Biochemist: How does a binder grip a site made mostly of loops, where cysteines, glycines and aromatic rings lie among charged side chains? Our target is the cysteine-rich CPCC from Streptomycetaceae, or possibly one domain of it.

Target: MTVFHCTTCATALTNDLAELPRLPAFPEFDGRVQADGLRRAPSTVPAGYFAVQPEPWGAPFAPTDDCVAAYPGGPCMTDPDGDGFLVSAGPRDTVVIHPDDAPELRPDPDYRDAGCCGLRGTEGMNRFCPGCGAEVGTQVSECYTPYELHLDPGRVRRTA

Starting minibinder: GGPFMMDVPPPNSPQLIEAMRESVALFEEYLPYLTDEQREAVEQLKAAAEAGDVDLKIIRIFIDLMGEVHDAGTEPLLDLNNRIVRKMRKAAQ

A model of the two together, with the target as the first chain:
């Protein structure tokens, strides 16, 4: 079992988690309002587990001329500042968890990532350490995205 | 808002051309909810699908239109957005 801690202040960020050998496939989701009143997919990673995303994920994004997945298994994303598209130049080896397994993380006080139905996950880290306020991860929860929390591997440290 | 994103088959692939035709048909079911500018974008998508020439420029128009429909946030337009996203995701598999 593993707990992730803030590298800045050592605050425990997550419940006890078991490692999955790979990131699960996205659950089926038709975009309709769920029992909780939200248009939000089921979490990619089940509660009590974590998986590592070995490929670049999240912000920052770099321009590309091709419509390719912005991150593994993900969507094509337009570049508002040019004629082309965007691909993740974010960190490798992000720690992917059910957002409920880090219940005390604080939201971005400026709420920069807000979309119509949830968090876009495109404007940089939007989850903050409750102990010291340091950025620790990015949650994505829009109706057109997976539902995931990615902890930045340079901002968290695992313990057994 | 920030940039919108969605699953899309490769440019000019048969899967994209067919999914685009079907997506245009869905947009056309919801025309009363679209602005004049959005309807013009739908006509561009339609023309491209009929020509079998759905290139990167058309894909960009499509994704941007989908973002506008999503950001409007009304129940009809969220339903439209979700139906098209599902169709494109299936086509991109």
């Amino acid at each position: 079992m593993t707990v992730f801690h803030c590298t800045t202040c050592a605050t425990a960020l997550t419940n006890d988690l078991a490692e999955l050998p790979r990131l699960p496939a996205f659950p089926e989701f038709d975009g309709r309002v769920q029992a909780d009143g939200l248009r939000r997919a089921p979490s990619t990673v089940p509660a009590g587990y974590f998986a590592v995303q070995p490929e670049p994920w999240g912000a920052p994004f770099a321009p590309t001329d091709d419509c390719v997945a912005a991150y593994p298994g993900g969507p094509c994303m337009t570049d508002p500042d040019g004629d082309g598209f965007l691909v993740s130049a974010g960190p490798r080896d992000t720690v992917v968890i059910h957002p409920d397994d880090a219940p005390e993380l604080r939201p971005d006080p400026d709420y920069r990532d807000a979309g119509c139905c949830g968090l876009r996950g495109t404007e940089g880290m939007n989850r903050f350490c409750p102990g010291c306020g340091a950025e620790v991860g990015t949650q994505v929860s829009e109706c057109y995205t997976p539902y995931e929390l990615h902890l930045d591997p340079g901002r968290v440290r695992r313990t057994a | 808002g920030g940039p919108f994103m969605m699953d899309v088959p490769p440019p000019n692939s048969p899967q994209l051309i067919e999914a685009m035709r079907e997506s245009v048909a869905l947009f056309e079911e919801y025309l009363p909810y679209l602005t004049d500018e959005q309807r013009e974008a739908v006509e561009q998508l339609k023309a491209a699908a009929e020509a079998g020439d759905v290139d990167l420029k058309i894909i960009r128009i499509f994704i941007d239109l989908m973002g506008e429909v999503h950001d409007a946030g009304t129940e009809p337009l969220l339903d439209l957005n979700n139906r098209i996203v599902r169709k494109m995701r299936k086509a991109a598999q």

Structural biologist: It needs nonpolar contact alongside well-placed polar partners. All the structures and binding changes we discuss are computed by a model, not measured.

Biochemist: Take the binder mutations L56W/R60K/I63F, in helix 3. Leu56 touches target Asp66, Cys67 and Phe85, Arg60 hydrogen-bonds to the backbone of target Asp79, Gly82 and Gly84, and Ile63 meets target Cys76 and Thr78.

Structural biologist: This candidate comes out far behind in the prediction, with no reliable placement. Two larger rings may crowd the helix face.

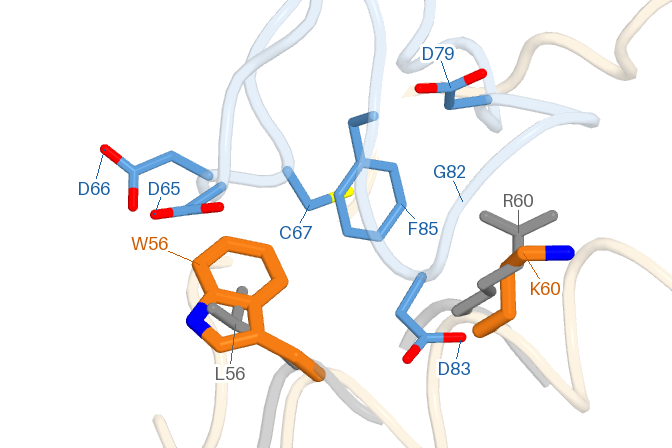
R60K and L56W near target Cys67, Asp83 and Phe85, with old side chains gray, new ones orange and target residues blue. Throughout, dashed lines are the polar contacts of just the one model drawn; some don't hold up in repeat predictions, and the text doesn't count them.

Biochemist: What about M6L/V8Y/E75M? In the binder's N-terminal loop, Met6 pairs backbones with target Cys76, which Val8 grazes. Glu75, in helix 4, forms a salt bridge with target Arg39.

Structural biologist: It is expected to be a weaker binder. Tyr8 reaches target Cys67 and Cys76, but the binder shifts, and losing the backbone pairing and salt bridge probably outweighs that.

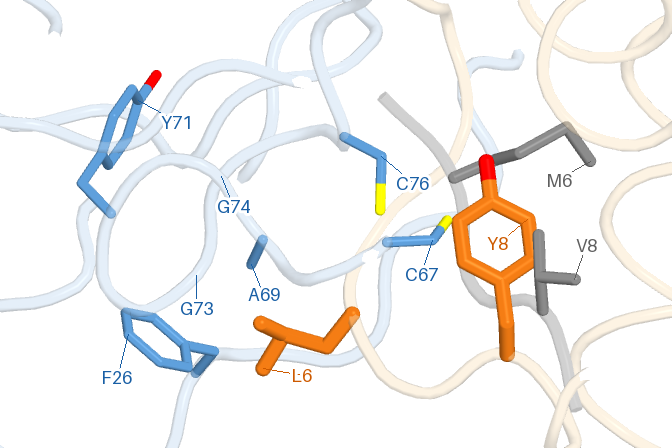
M6L and V8Y near target Cys67, Gly74 and Cys76, with the old binder overlaid on the new pose.

Biochemist: N81V/Q93R changes helix 4 and the binder's last residue. Neither position has a steady target contact.

Structural biologist: The calculation favors it, making it the running best. Arg93 forms a salt bridge with target Glu28, while Val81 makes no lasting contact. The charge pair may help, although other contacts rearrange too.

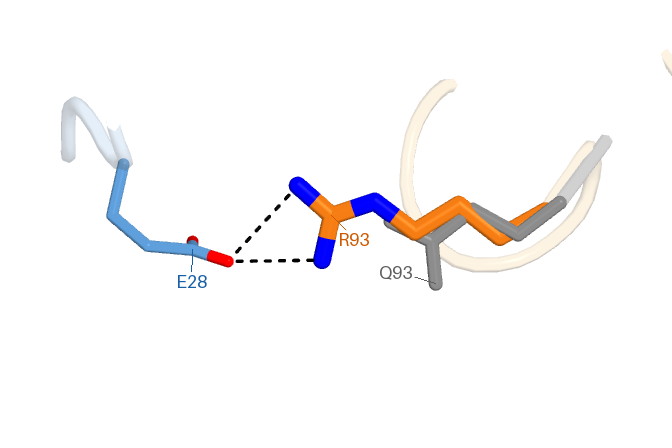
Q93R beside target Glu28.

Biochemist: And M6E/I63Y, where Met6 has that backbone bond and Ile63 rests on target Cys76 and Thr78?

Structural biologist: It badly underperforms in silico. Glu6 loses steady contact, and Tyr63 trades target Thr78 for Cys67 as the binder moves. A charge or a bulky ring may fit poorly around target Cys76.

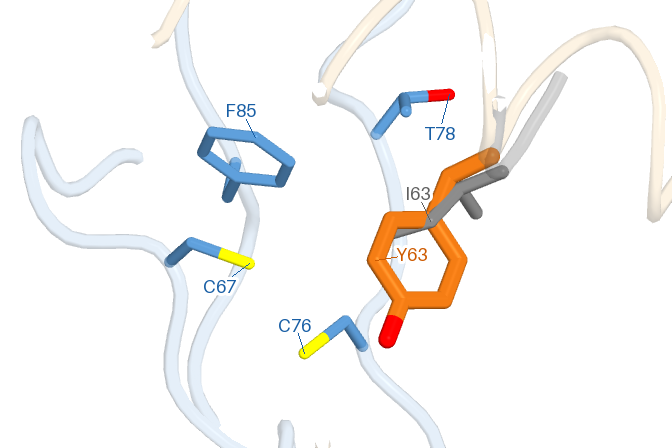
I63Y among target Cys67, Cys76, Thr78 and Phe85.

Biochemist: P3R/M5Q alters the N-terminal loop. Pro3 touches target Met77 and Thr122, and Met5 lies against target Tyr71, Pro75, Met77 and Tyr144.

Structural biologist: This comes out ahead in the prediction and becomes the running best, retaining N81V/Q93R. Arg3 lies along target Met77 and Pro80, its backbone bonding to target Thr122. Gln5 keeps much of the packing and hydrogen-bonds to target Tyr71 and the Arg120 backbone. Long side chains with polar tips seem to suit this mixed surface.

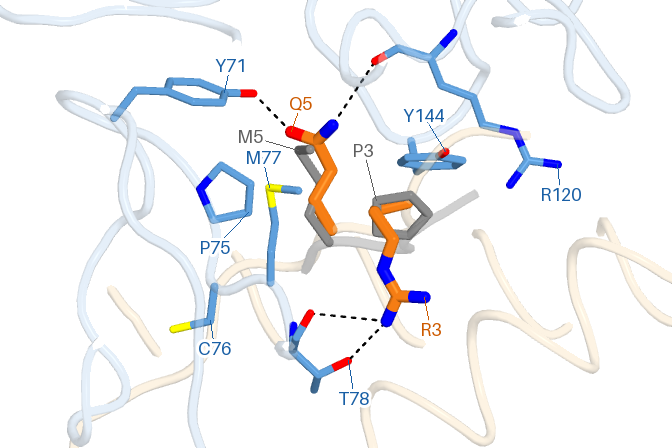
M5Q and P3R near target Tyr71, Met77, Arg120 and Tyr144.

Biochemist: How does R60K/H70N fare? Arg60 has its three backbone partners. His70, also in helix 3, hydrogen-bonds to target Glu142 and touches Cys116 and Tyr144.

Structural biologist: The calculation disfavors it. Lys60 keeps target Asp79 and Gly82 but loses Gly84 and Phe85. Asn70 bonds to target Arg120, giving up Glu142 and Cys116. Either set of losses could matter.

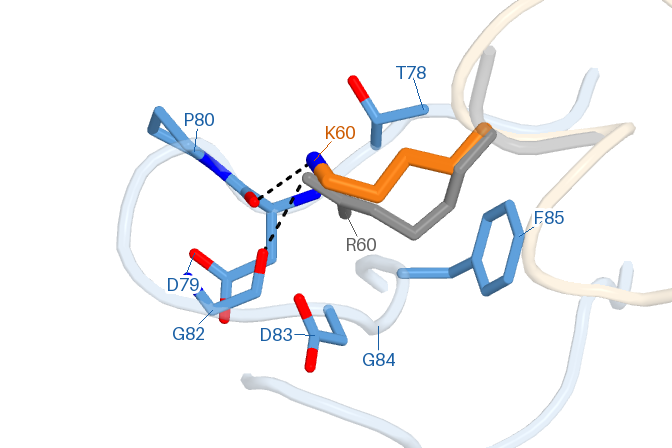
R60K beside target Asp79, Gly82, Asp83 and Gly84.

Biochemist: Next is V8R/I59T/E75F. Val8 touches target Cys76, Ile59 in helix 3 touches target Phe85, and Glu75 pairs with target Arg39.

Structural biologist: A much weaker binder is expected. The pose changes, Arg8 and Thr59 meet target Cys67, and Phe75 only brushes target Arg39. Losing the salt bridge while making nonpolar contacts more polar may explain it.

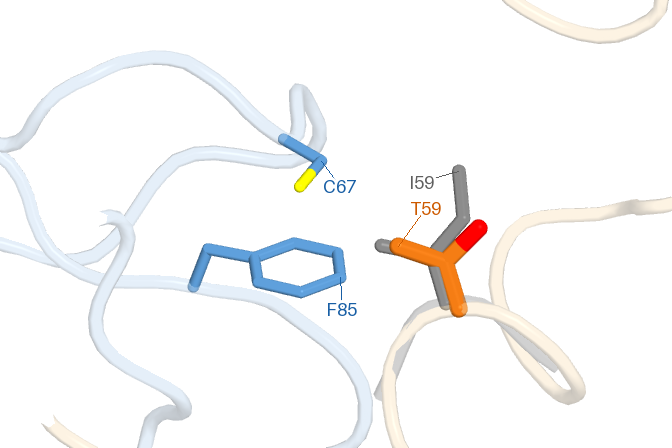
I59T near target Cys67 and Phe85.

Biochemist: Consider G2Q/F4I/N82M. Gly2's backbone bonds to target Glu123, Phe4 rests on target Tyr144, and Asn82 in helix 4 meets target Gly31 and Cys143.

Structural biologist: It falls far behind in the prediction. Ile4 and Met82 keep those partners and Gln2 bonds to target Thr122, but binder Gly1 and Arg3 lose contacts. Perhaps the loop needs glycine's flexibility or phenylalanine's ring.

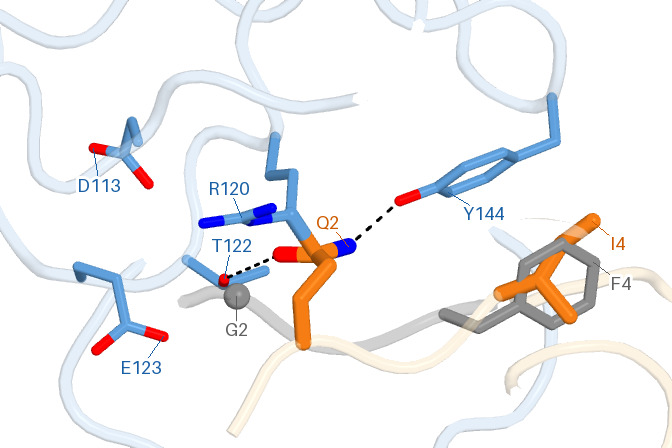
G2Q and F4I near target Thr122, Glu123 and Tyr144.

Biochemist: And Q5D/E50D/I59L? Gln5 spans target Tyr71, Pro75, Met77, Arg120, Tyr144 and Thr145. Glu50 in helix 2 has no steady partner, and Ile59 touches target Phe85.

Structural biologist: It is strongly disfavored by the calculation. The binder shifts, Asp5 retains only target Pro75 and Tyr144, and Leu59 swaps target Phe85 for Cys67. Asp50 still lacks a partner. Aspartate at position 5 may be too short and too charged.

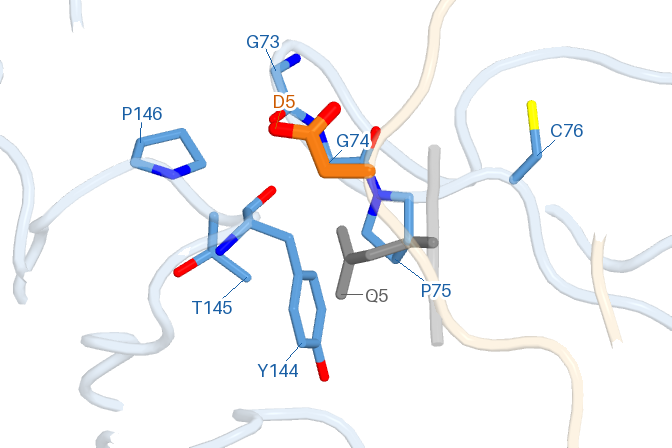
Q5D near target Pro75, Tyr144 and Thr145.

Biochemist: H70M/N82Y replaces His70, bonded to target Glu142, and Asn82, against target Gly31 and Cys143.

Structural biologist: This underperforms by a wide margin in silico. Met70 makes broad contact but lacks the hydrogen bond, and Tyr82 exchanges target Cys143 for Phe29. Extra nonpolar surface apparently does not compensate.

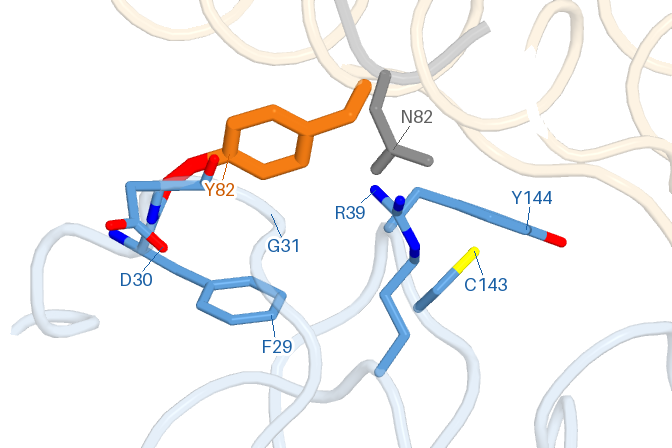
N82Y near target Phe29, Gly31 and Cys143.

Biochemist: What of R3Y/I63T/H70R? Arg3 contacts target Met77, Pro80 and Thr122, Ile63 target Cys76 and Thr78, and His70 target Cys116, Glu142 and Tyr144.

Structural biologist: It is expected to bind far more weakly. No dependable complex emerges, so contacts cannot explain the result.

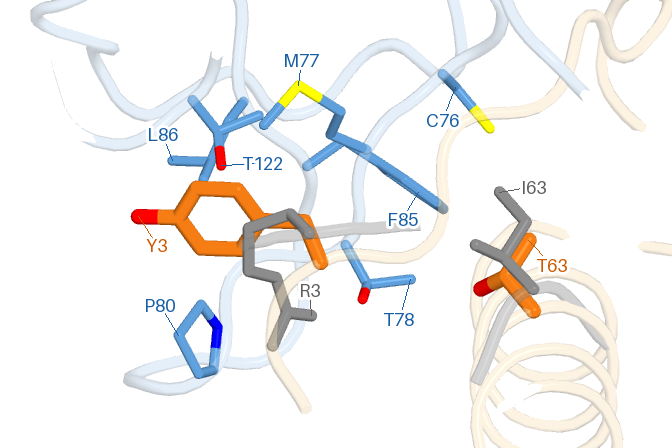
R3Y and I63T near target Cys76, Met77, Thr78 and Pro80.

Biochemist: D79H/R89Y lies in helix 4. Asp79 pairs with target Arg39, and Arg89 bonds to the backbone of target Tyr144.

Structural biologist: That comes out behind in the prediction. His79 bonds to target Asp30 and Arg32, and Tyr89 to the backbone of target Phe26. These may be poor substitutes for the salt bridge and original bond.

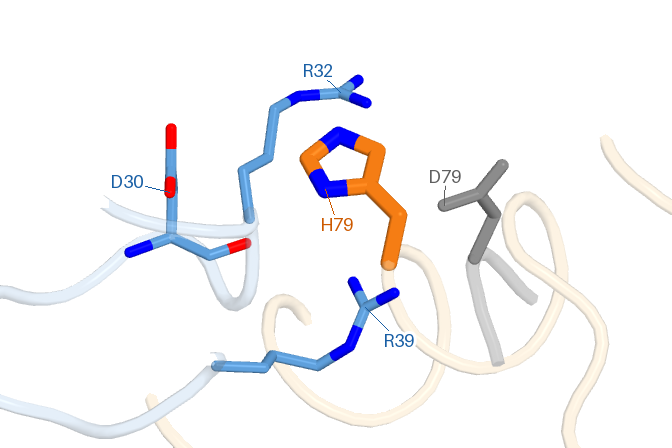
D79H among target Asp30, Arg32 and Arg39.

Biochemist: R60L/H70F changes Arg60, with its target backbone partners, and His70, with its bond to target Glu142.

Structural biologist: The calculation heavily disfavors it and finds no convincing pose. Neither new side chain can hydrogen-bond, which is a plausible cause.

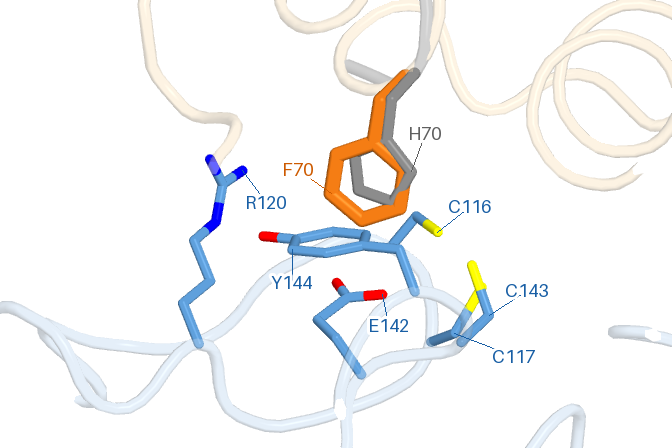
H70F near target Cys116, Glu142 and Tyr144, with the variant overlaid on the earlier pose.

Biochemist: Then D55P/L56P/R60K? Asp55, just before helix 3, has no steady contact. Leu56 touches target Cys67 and Phe85, and Arg60 bonds to target Asp79, Gly82 and Gly84.

Structural biologist: It outperforms the running best in silico and takes its place. Pro55 stays clear of the target, Pro56 keeps both partners, and Lys60 again loses target Gly84. Binder Pro11 gains target Cys67. The prolines may stiffen the start of the helix. Lysine is evidently tolerable here, which casts suspicion on its companion mutations in the earlier candidates.

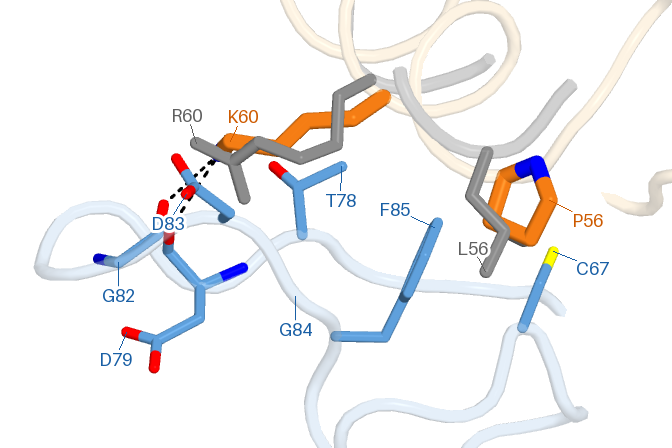
R60K and L56P near target Cys67, Asp79, Gly82 and Phe85.

Biochemist: What happens with F4I/P11M? In the N-terminal loop, Phe4 meets target Tyr144 and Pro11 meets target Cys67.

Structural biologist: A much weaker binder is predicted. Both contacts persist, but binder Gly2 and Arg3 lose backbone bonds to target Glu123 and Thr122. The loop may depend on phenylalanine's shape or proline's rigidity.

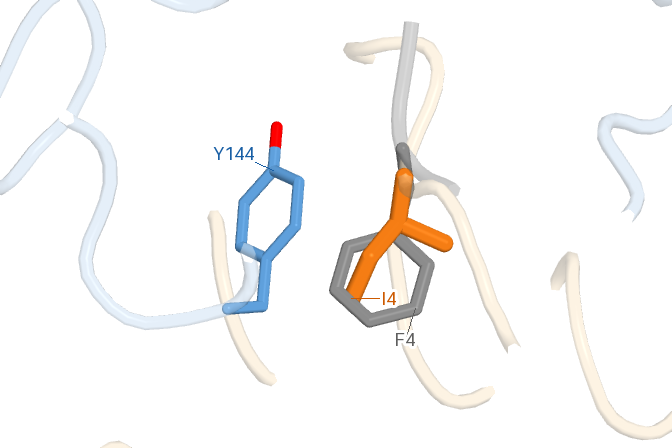
F4I beside target Tyr144.

Biochemist: And G2D/F4L/E75M? Gly2's backbone bonds to target Arg120 and Glu123, Phe4 touches target Tyr144, and Glu75 pairs with target Arg39.

Structural biologist: It lands far behind in the prediction, without a trustworthy pose. Aspartate might repel target Glu123, and the other mutations remove a ring and a charge pair.

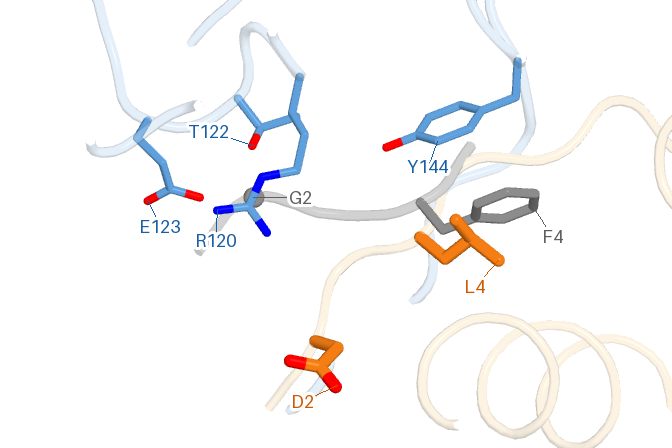
F4L and G2D near target Arg120, Glu123 and Tyr144.

Biochemist: Which design is best overall?

Structural biologist: The one combining N81V/Q93R, P3R/M5Q and D55P/L56P/R60K. It has a confidently modelled interface and is expected to be a much stronger binder than the start.

Final design: GGRFQMDVPPPNSPQLIEAMRESVALFEEYLPYLTDEQREAVEQLKAAAEAGDVPPKIIKIFIDLMGEVHDAGTEPLLDLVNRIVRKMRKAAR

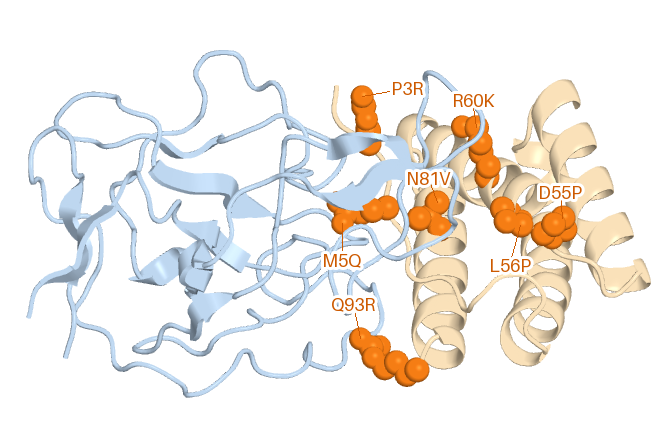
The final complex, with the target pale blue, the binder pale orange and side chains that differ from the start as orange spheres.

Biochemist: So what does this target want?

Structural biologist: Mutations came in groups, so individual preferences are inferences. In the binder's N-terminal loop, the predictions favor glycine at 2, long polar-tipped residues at 3 and 5 around target Met77, phenylalanine at 4 against target Tyr144, and backbone pairing between Met6 and target Cys76.

In helix 3, they favor compact nonpolar residues at 56, 59 and 63 over target Cys67, Phe85 and Cys76, a positive hydrogen-bond donor at 60, and histidine at 70 for target Glu142. Binder Asp64 and Asp71, never varied, engage target Thr78 and Arg120. In helix 4, Glu75 and Leu78 meet target Arg39, and Asn82 fits against target Gly31 and Cys143.

The predictions argue against large rings at 63, acids at 2, 5 or 6, aliphatic replacements for Phe4, and trading His70's hydrogen bond or Glu75's salt bridge for nonpolar bulk.